Interviewer: A lone tryptophan marks one end of this site, on the peptidase S9 prolyl oligopeptidase catalytic domain-containing protein from Methylobacterium nonmethylotrophicum.

The target sequence is: MTPAVDYALTRPDVDGDNLVLIGMSLGGYLAARAVAFEHRFKAAVFFDGVYDLYESMRKLFPAEAIAAYDAGDRDVCQRIVEEKMQTNTPLKWNMNQGTWSFAVPDAAGILDTSRQYTLRDIVKQIKCACLVMEAESDIFFTGQPERVYDELEAPKTLVRFTAEDGAENHCQSGALSYKDEVVFNWIDATLKL

The starting 63-residue minibinder is: MIILNLNIDPDGYLVVIIEGNPSEEELEEIKEIFREFKDEEGFKELFIVKIDEDGNEIVYKVD

This is the structural model for those sequences.
Amino acid sequence: MTPAVDYALTRPDVDGDNLVLIGMSLGGYLAARAVAFEHRFKAAVFFDGVYDLYESMRKLFPAEAIAAYDAGDRDVCQRIVEEKMQTNTPLKWNMNQGTWSFAVPDAAGILDTSRQYTLRDIVKQIKCACLVMEAESDIFFTGQPERVYDELEAPKTLVRFTAEDGAENHCQSGALSYKDEVVFNWIDATLKL
Amino acid sequence: MIILNLNIDPDGYLVVIIEGNPSEEELEEIKEIFREFKDEEGFKELFIVKIDEDGNEIVYKVD
């Protein structure tokens, strides 16, 4: 945030109606949805492009838990998840974040809530220029940035971001400045600044 | 140029962080855009955060 604020404040004043929307993680889904219906934005950045959260969640939960969920056995789904969490750190993290972020008590609640987060039939309505970023190491949204990119009919750019690009140049104190540089260079070029 | 960072905080609130120096009229336009988005998407609350030149956060709760 601080580098992005410094960047914006130091740029020459371009026409004040240049609104740029940036969304990160689930915010990437939100940004895409917002610009599909709100056309006052000149550009949008999706880091990452999140196409369908429900599809992502189904891949992250154990197959046996998903089978129970599909059968309507919500208590069985939860018991399987709780057992597997003991030895599966990504699953444990997903449960902690999902129950907290969605204000739901269990895995079935996360799955139910995630159904509403889809860009199906929405992406083609986006008209502003879009930067879709893909984090190569992102296990939660693998493959989804490409689906967003492929369905865009607006001017579009896809940038693949690797962990080495960010981690190597910006360890603890400067972790995001390389990513910020890519985004701001794209904005400058797109808005002809 | 005004850069808007769209986030959900852990309590399920919609948060928009403004980077740039919007006029009073631009700020009201941003509030209206995201008030409509908040209501359409069913978020509980909307907060807009502006960071001044000294690094202080100015937080607007938007109804």
């Amino acid at each position: 945030m601080t580098p992005a604020v410094d960047y914006a404040l130091t740029r020459p004043d371009v026409d004040g109606d240049n609104l740029v929307l940036i969304g990160m993680s689930l915010g990437g889904y939100l940004a895409a949805r917002a610009v599909a219906f709100e056309h006052r934005f000149k550009a949008a950045v999706f880091f990452d492009g999140v196409y369908d959260l429900y599809e992502s969640m189904r891949k992250l939960f154990p197959a046996e838990a998903i089978a129970a969920y599909d059968a309507g056995d919500r208590d069985v789904c939860q018991r399987i998840v709780e057992e597997k969490m003991q030895t599966n750190t990504p699953l444990k993290w997903n449960m902690n974040q999902g129950t907290w972020s969605f204000a739901v008590p269990d895995a079935a609640g996360i799955l139910d809530t995630s159904r509403q987060y889809t860009l199906r039939d929405i992406v083609k309505q986006i008209k502003c220029a879009c930067l879709v970023m893909e984090a190569e190491s992102d296990i939660f949204f693998t493959g989804q940035p490409e689906r967003v990119y492929d369905e865009l009919e607006a001017p579009k750019t896809l940038v693949r971001f690797t962990a080495e690009d960010g981690a190597e140049n910006h360890c603890q104190s400067g972790a995001l400045s390389y990513k910020d540089e890519v985004v701001f260079n794209w904005i400058d070029a797109t808005l002809k600044l | 140029m005004i850069i808007l960072n769209l986030n959900i905080d852990p309590d399920g609130y919609l948060v928009v962080i403004i980077e740039g120096n919007p006029s009073e009229e631009e700020l009201e336009e941003i509030k209206e855009i995201f008030r409509e988005f908040k209501d359409e998407e069913g978020f509980k609350e909307l907060f807009i955060v502006k960071i001044d030149e000294d690094g202080n956060e100015i937080v607007y709760k938007v109804d």

How do they meet?

Designer: The binder's first strand pairs with target Asn18, Val20 and Ile22, leading to a loop beside that tryptophan, Trp100. Its helix lies across target Leu30, Arg33 and Phe41. All structures and outcomes here are computed, not measured. Each mutant carries swaps in the binder and is compared with the template, the best design so far.

Interviewer: Helix residue Glu41 rests against target Arg33 and forms a salt bridge with it. Judge Glu41→Ala: does predicted binding drop?

Designer: Yes, it drops. Alanine only grazes target Tyr117. Binder Glu40 takes over the salt bridge, so the missing side-chain packing is the likelier cost.

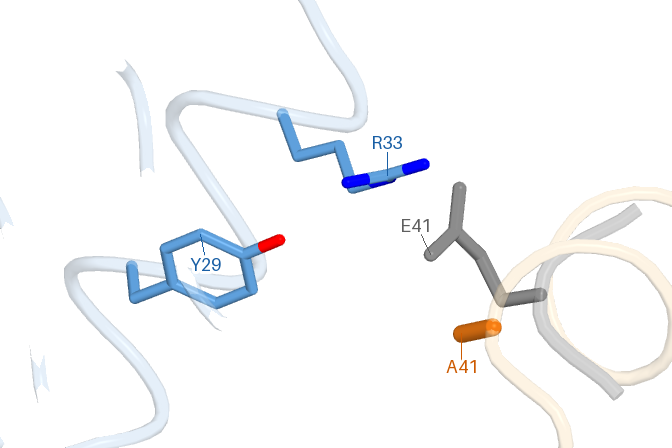
Glu41→Ala near target Tyr29 and Arg33, with the old side chain gray, the new one orange and target residues blue. Each close-up shows one of several predicted models, with close polar atoms joined by dashes; some don't hold up in repeat predictions, and the text doesn't count them.

Interviewer: In the first strand, Leu6 touches target Leu21, Leu30 and Ala31; in the second, Glu19 has no stable partner. Which way does predicted affinity move with Leu6→Val + Glu19→Arg?

Designer: It stays put. Valine keeps those contacts and the backbone bond to target Ile22, while arginine finds no partner either. The swaps could be harmless or could cancel out.

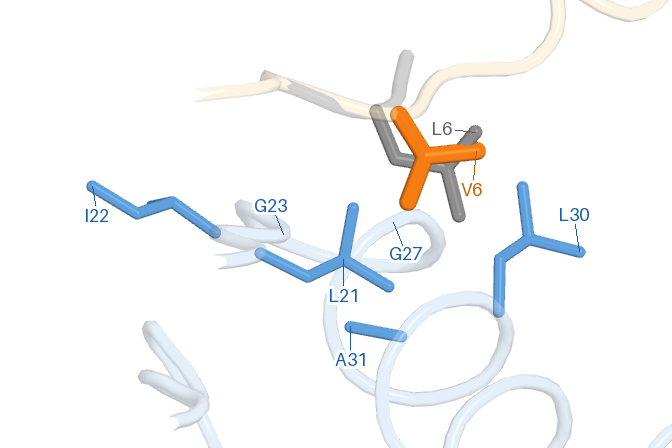
Leu6→Val among target Leu21, Ile22, Leu30 and Ala31.

Interviewer: Glu19→Gln + Glu41→Arg replaces that unpartnered glutamate and the one paired with target Arg33. Gain, loss or wash?

Designer: A large predicted loss, with no reliable bound arrangement. Repulsion between the new arginine and target Arg33 is plausible, though the swaps aren't separated.

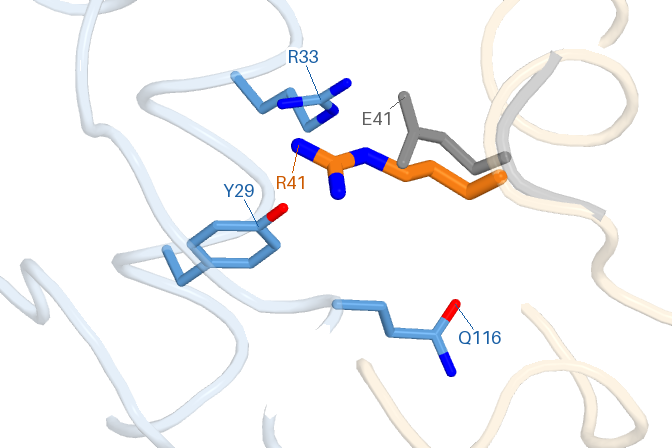
Glu41→Arg laid onto the template's pose, near target Tyr29, Arg33 and Gln116.

Interviewer: Helix residue Glu40 has no lasting contact with the target. Would Glu40→Ala bind better or worse than the template?

Designer: Neither; the prediction is about the same. Alanine makes no contact either, so this charge seems dispensable.

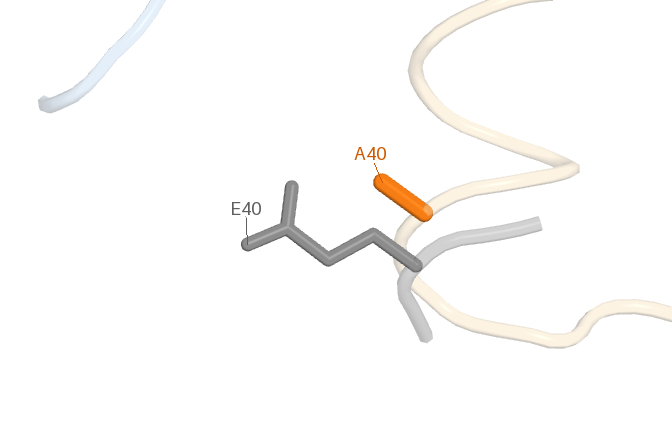
Glu40→Ala, with no target residue close enough to draw.

Interviewer: Ile33, in the helix, nestles against target Glu38, Arg40 and Phe41, while Glu19 remains unpartnered. True or false: Glu19→Met + Ile33→Leu boosts affinity.

Designer: False; predicted affinity goes down. Methionine reaches target Ala4 and Val5, but leucine loses target Arg40, and binder Ile3 and Phe34 lose target Phe184 and Leu21, respectively. Either swap may be unsettling the fit.

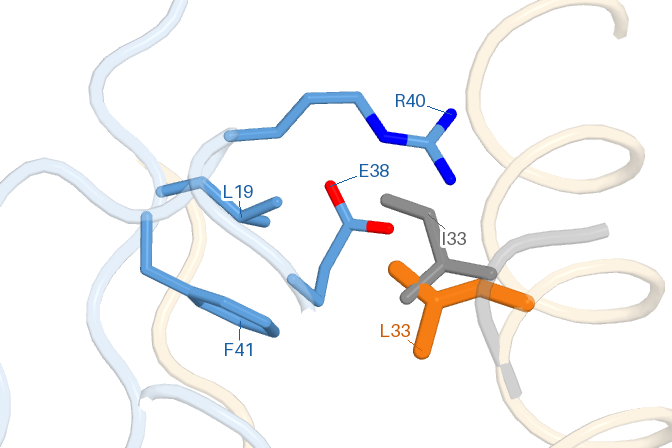
Ile33→Leu beside target Leu19, Glu38, Arg40 and Phe41.

Interviewer: Helix residue Glu36 sits near the like charge of target Glu38, and Glu41 pairs with target Arg33. Could Glu36→Arg + Glu41→Met weaken the interaction?

Designer: Unlikely; it is predicted to strengthen it, and this mutant becomes the template. Arg36 forms a salt bridge with target Glu38, despite nearing target Arg40. Met41 still lies against target Arg33, whose long hydrocarbon stem can accept a nonpolar neighbour. Relieved repulsion and retained packing could both contribute.

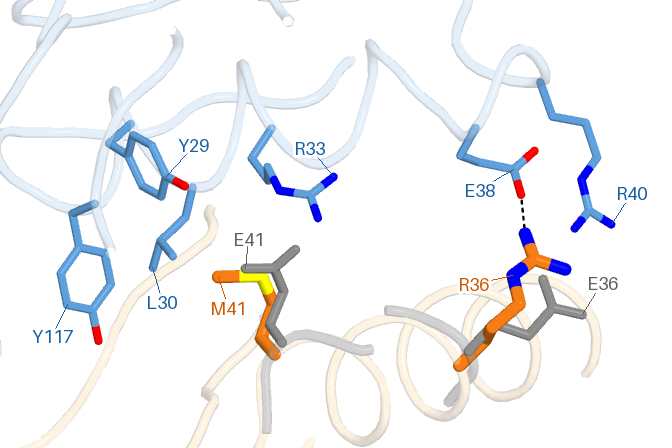
Glu36→Arg + Glu41→Met near target Arg33, Glu38, Arg40 and Tyr117.

Interviewer: Phe37, in the helix, covers target Leu30, Arg33 and Ala34. Judge Phe37→Tyr: does binding drop?

Designer: No, it holds steady in the prediction. The ring keeps its contacts, and the hydroxyl bonds to the backbone of target Leu30. That bond may only repay the cost of taking the hydroxyl out of water.

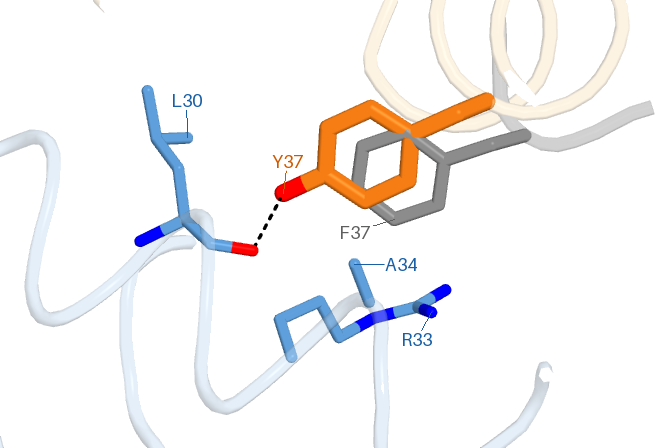
Phe37→Tyr against target Leu30, Arg33 and Ala34.

Interviewer: Strand residue Ile2 pairs with target Asn18 and Val20 and touches Leu19; loop residue Pro10 leans on target Trp100. Where does affinity go with Ile2→Phe + Pro10→Val?

Designer: Nowhere, by the prediction. Phenylalanine keeps the same contacts, and Val10 hydrogen-bonds through its backbone to target Trp100 and Ser101. Binder Asp11 also bonds to that tryptophan, but binder Arg36 loses its salt bridge, so gains and losses may balance.

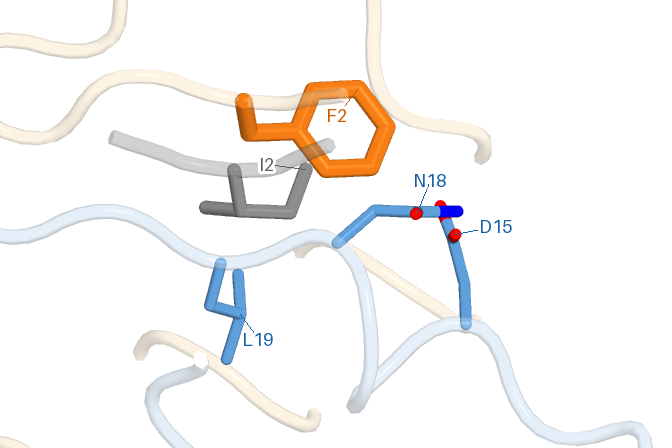
Ile2→Phe beside target Asp15, Asn18 and Leu19.

Interviewer: Glu29, in the helix, forms a salt bridge with target Arg40. Quick check on Glu29→Asp: gain, loss or wash?

Designer: A predicted wash. The shorter aspartate hardly reaches target Arg40, which suggests that this bridge contributes little.

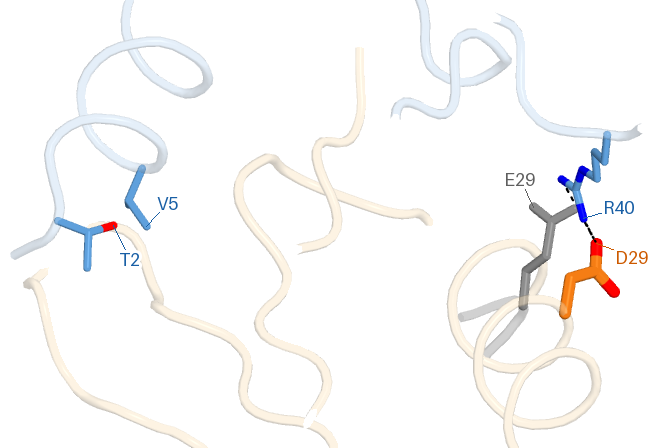
Glu29→Asp near target Thr2, Val5 and Arg40.

Interviewer: In this template, Leu6 touches target Leu21 and Leu30 and bonds to the Ile22 backbone. Would Leu6→Val alone bind better or worse?

Designer: Better, as modelled, so it joins the template. Valine keeps those contacts and recovers target Ala31. Binder Ile3 gains target Ala8 and binder Ile8 gains target Tyr117, though Pro10 stops resting on the tryptophan. A compact, strand-favoring residue may seat the strand better. The earlier mutant containing it was level, so the benefit seems to depend on the surrounding sequence.

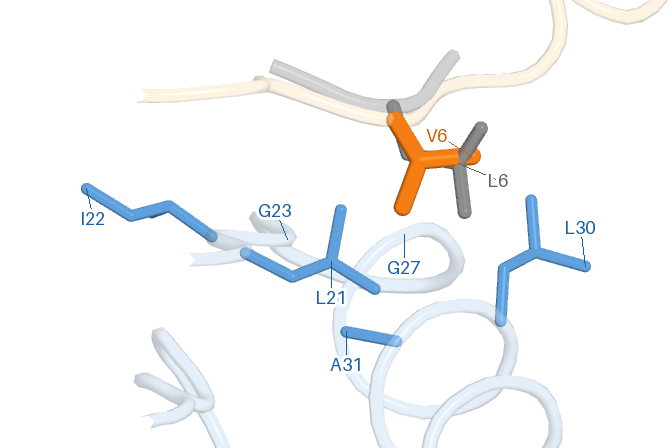
Leu6→Val among target Leu21, Ile22, Gly27, Leu30 and Ala31.

Interviewer: Strand residue Ile3 contacts target Tyr7, Ala8 and Ile22. True or false: Ile3→Leu boosts affinity.

Designer: False; predicted affinity stays level. Leucine keeps target Tyr7 and Ala8 and trades Ile22 for Ala4 and Val20. This greasy patch seems to accept either shape.

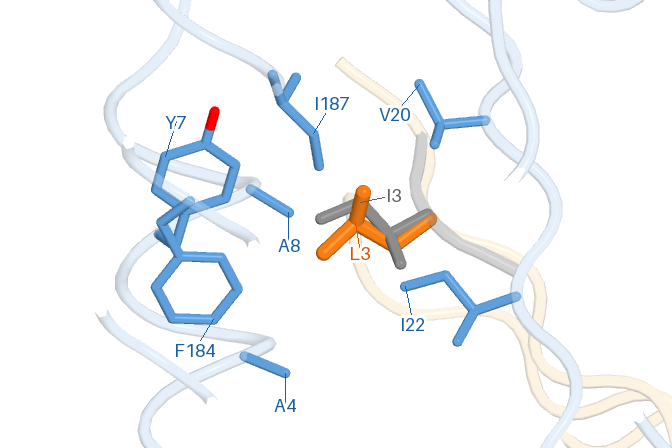
Ile3→Leu among target Ala4, Tyr7, Ala8, Val20 and Ile22.

Interviewer: Gly12, starting the second strand, brushes target Ser101, and Ile33 sits against target Glu38, Arg40 and Phe41. Could Gly12→Ala + Ile33→Phe weaken the interaction?

Designer: Yes, the predicted weakening is large. Ala12 gains a backbone bond to target Ser101, but binder Pro10 loses its bonds to target Gln97 and Ser101. Phe33 gives up target Arg40 and Phe41 and reaches Ala34. The ring may fit poorly, or losing glycine may strain the turn.

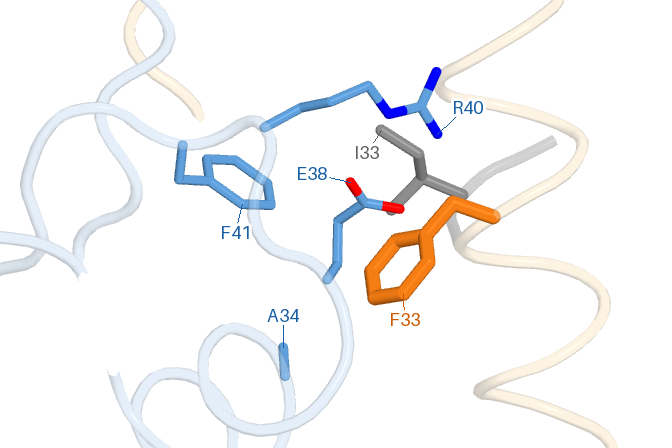
Ile33→Phe near target Ala34, Glu38, Arg40 and Phe41.

Interviewer: In the helix, Glu26 crowds the like charge of target Asp17, and Phe34 touches target Leu21 and Phe41. Judge Glu26→Met + Phe34→Leu: does binding drop?

Designer: Yes, predicted binding drops. Methionine removes the repulsion and lies against target Asp17 and Leu19, but Leu34 holds no consistent contact. Losing the ring's reach probably matters, although neither swap is tested alone.

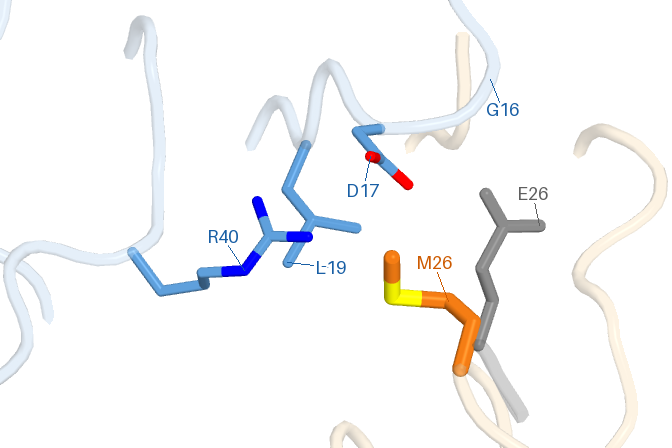
Glu26→Met near target Gly16, Asp17, Leu19 and Arg40.

Interviewer: Phe37 still covers target Leu30, Arg33 and Ala34. Which direction does affinity take with Phe37→Leu?

Designer: It is predicted to stay put. Leucine only skims target Leu30 and Arg33, while binder Met41 shifts from Arg33 onto Leu30, perhaps compensating. A ring appears optional here.

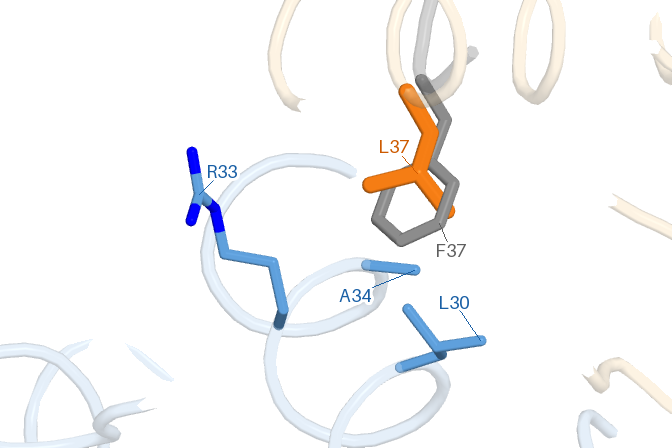
Phe37→Leu beside target Leu30, Arg33 and Ala34.

Interviewer: The binder's terminal Met1 touches target Tyr7, Arg11, Ile187 and Leu193 and bonds to Asp13. Its loop residue Glu53 grazes target Met1 and Leu9. Is Met1→Leu + Glu53→Asp a gain, loss or wash?

Designer: A wash, as computed. Leu1 touches only target Asn18, and Asp53 has no regular partner. The lost contacts may be too mobile to contribute much.

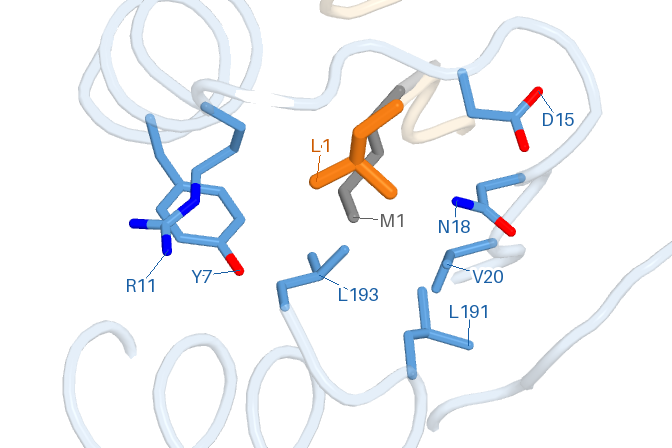
Met1→Leu near target Tyr7, Arg11, Asn18 and Leu193.

Interviewer: Ile3 lies against target Tyr7, Ala8 and Ile22. Would Ile3→Lys bind better or worse than the template?

Designer: Far worse in the prediction, which settles on no convincing complex. Leucine is tolerated here, so the likely problem is burying a charge among nonpolar side chains.

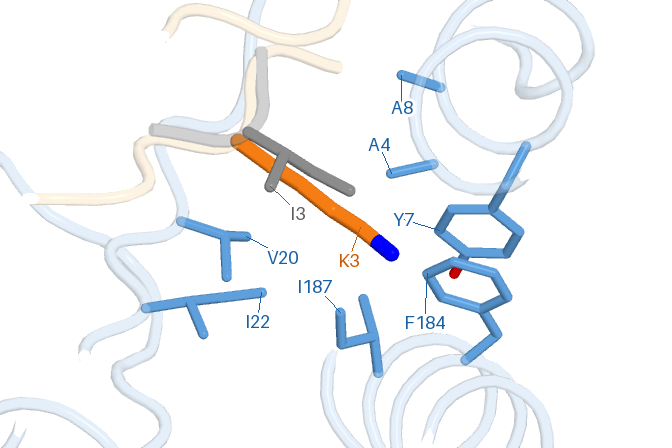
Ile3→Lys laid onto the template's pose, among target Tyr7, Ala8, Val20, Ile22 and Phe184.

Interviewer: Loop residue Asp11 hydrogen-bonds to target Trp100. True or false: Asp11→Asn boosts affinity.

Designer: False; modelled affinity stays level. Asparagine keeps the bond, suggesting that it needs a polar group but no charge.

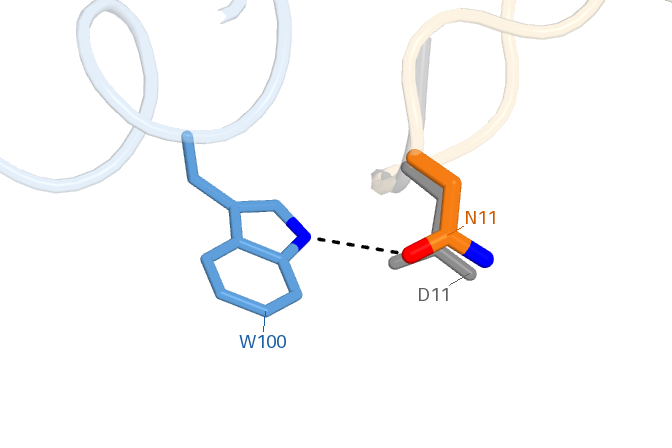
Asp11→Asn beside target Trp100.

Interviewer: Strand residue Leu4 pairs with target Val20 and Ile22 and touches Phe41. Could Leu4→Phe weaken the interaction?

Designer: Yes, it is expected to. The ring keeps those contacts and adds target Leu19 and Leu21, but binder Met1, Ile3 and Pro10 lose target Arg11, Ala8 and Gln97, respectively. Extra bulk may nudge the whole strand out of place.

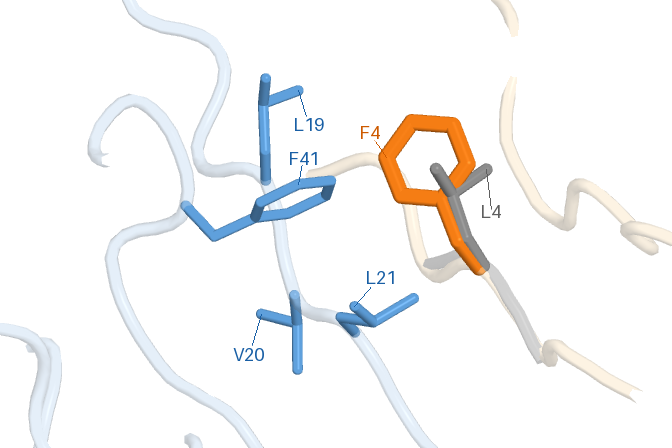
Leu4→Phe among target Leu19, Val20, Leu21 and Phe41.

Interviewer: Which design comes out best overall?

Designer: The one carrying Leu6→Val + Glu36→Arg + Glu41→Met. It is predicted to bind better than the start, with a confidently modelled interface.

Its sequence is: MIILNVNIDPDGYLVVIIEGNPSEEELEEIKEIFRRFKDEMGFKELFIVKIDEDGNEIVYKVD

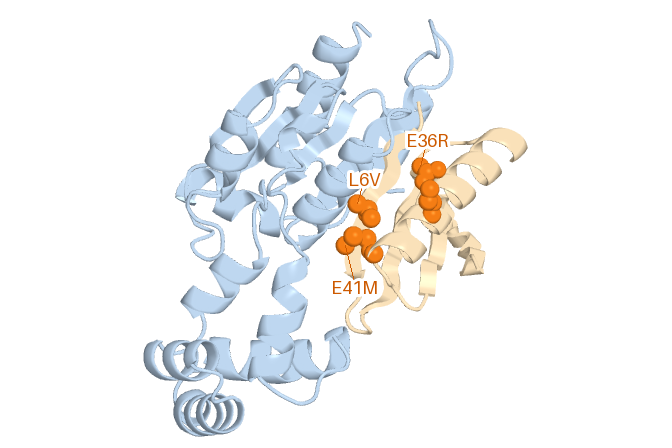
The final complex, with the target pale blue, the binder pale orange and the side chains that differ from the start as orange spheres.

Interviewer: What does this target want from a binder?

Designer: The predictions favor a strand that pairs with target Asn18, Val20 and Ile22 and carries modest nonpolar side chains: isoleucine or leucine at binder position 3, leucine at 4 and, with the final helix, valine at 6. They disfavor lysine at 3 and the bulk of phenylalanine at 4.

On the binder's helix, they favor keeping Ile33 and Phe34 against target Phe41, with Arg36 facing target Glu38 and Met41 along target Arg33, though that evidence comes from paired swaps. Position 41 seems to need a long side chain without positive charge, since alanine fares worse and the mutant containing arginine far worse. Keeping binder Gly12 is also prudent.

Binder positions 11, 29, 37 and 40 tolerate the swaps tried, as do 1, 2, 10 and 53 in pairs. Added contacts alone are a poor guide: the predictions favor side chains that fit while leaving the strand well seated.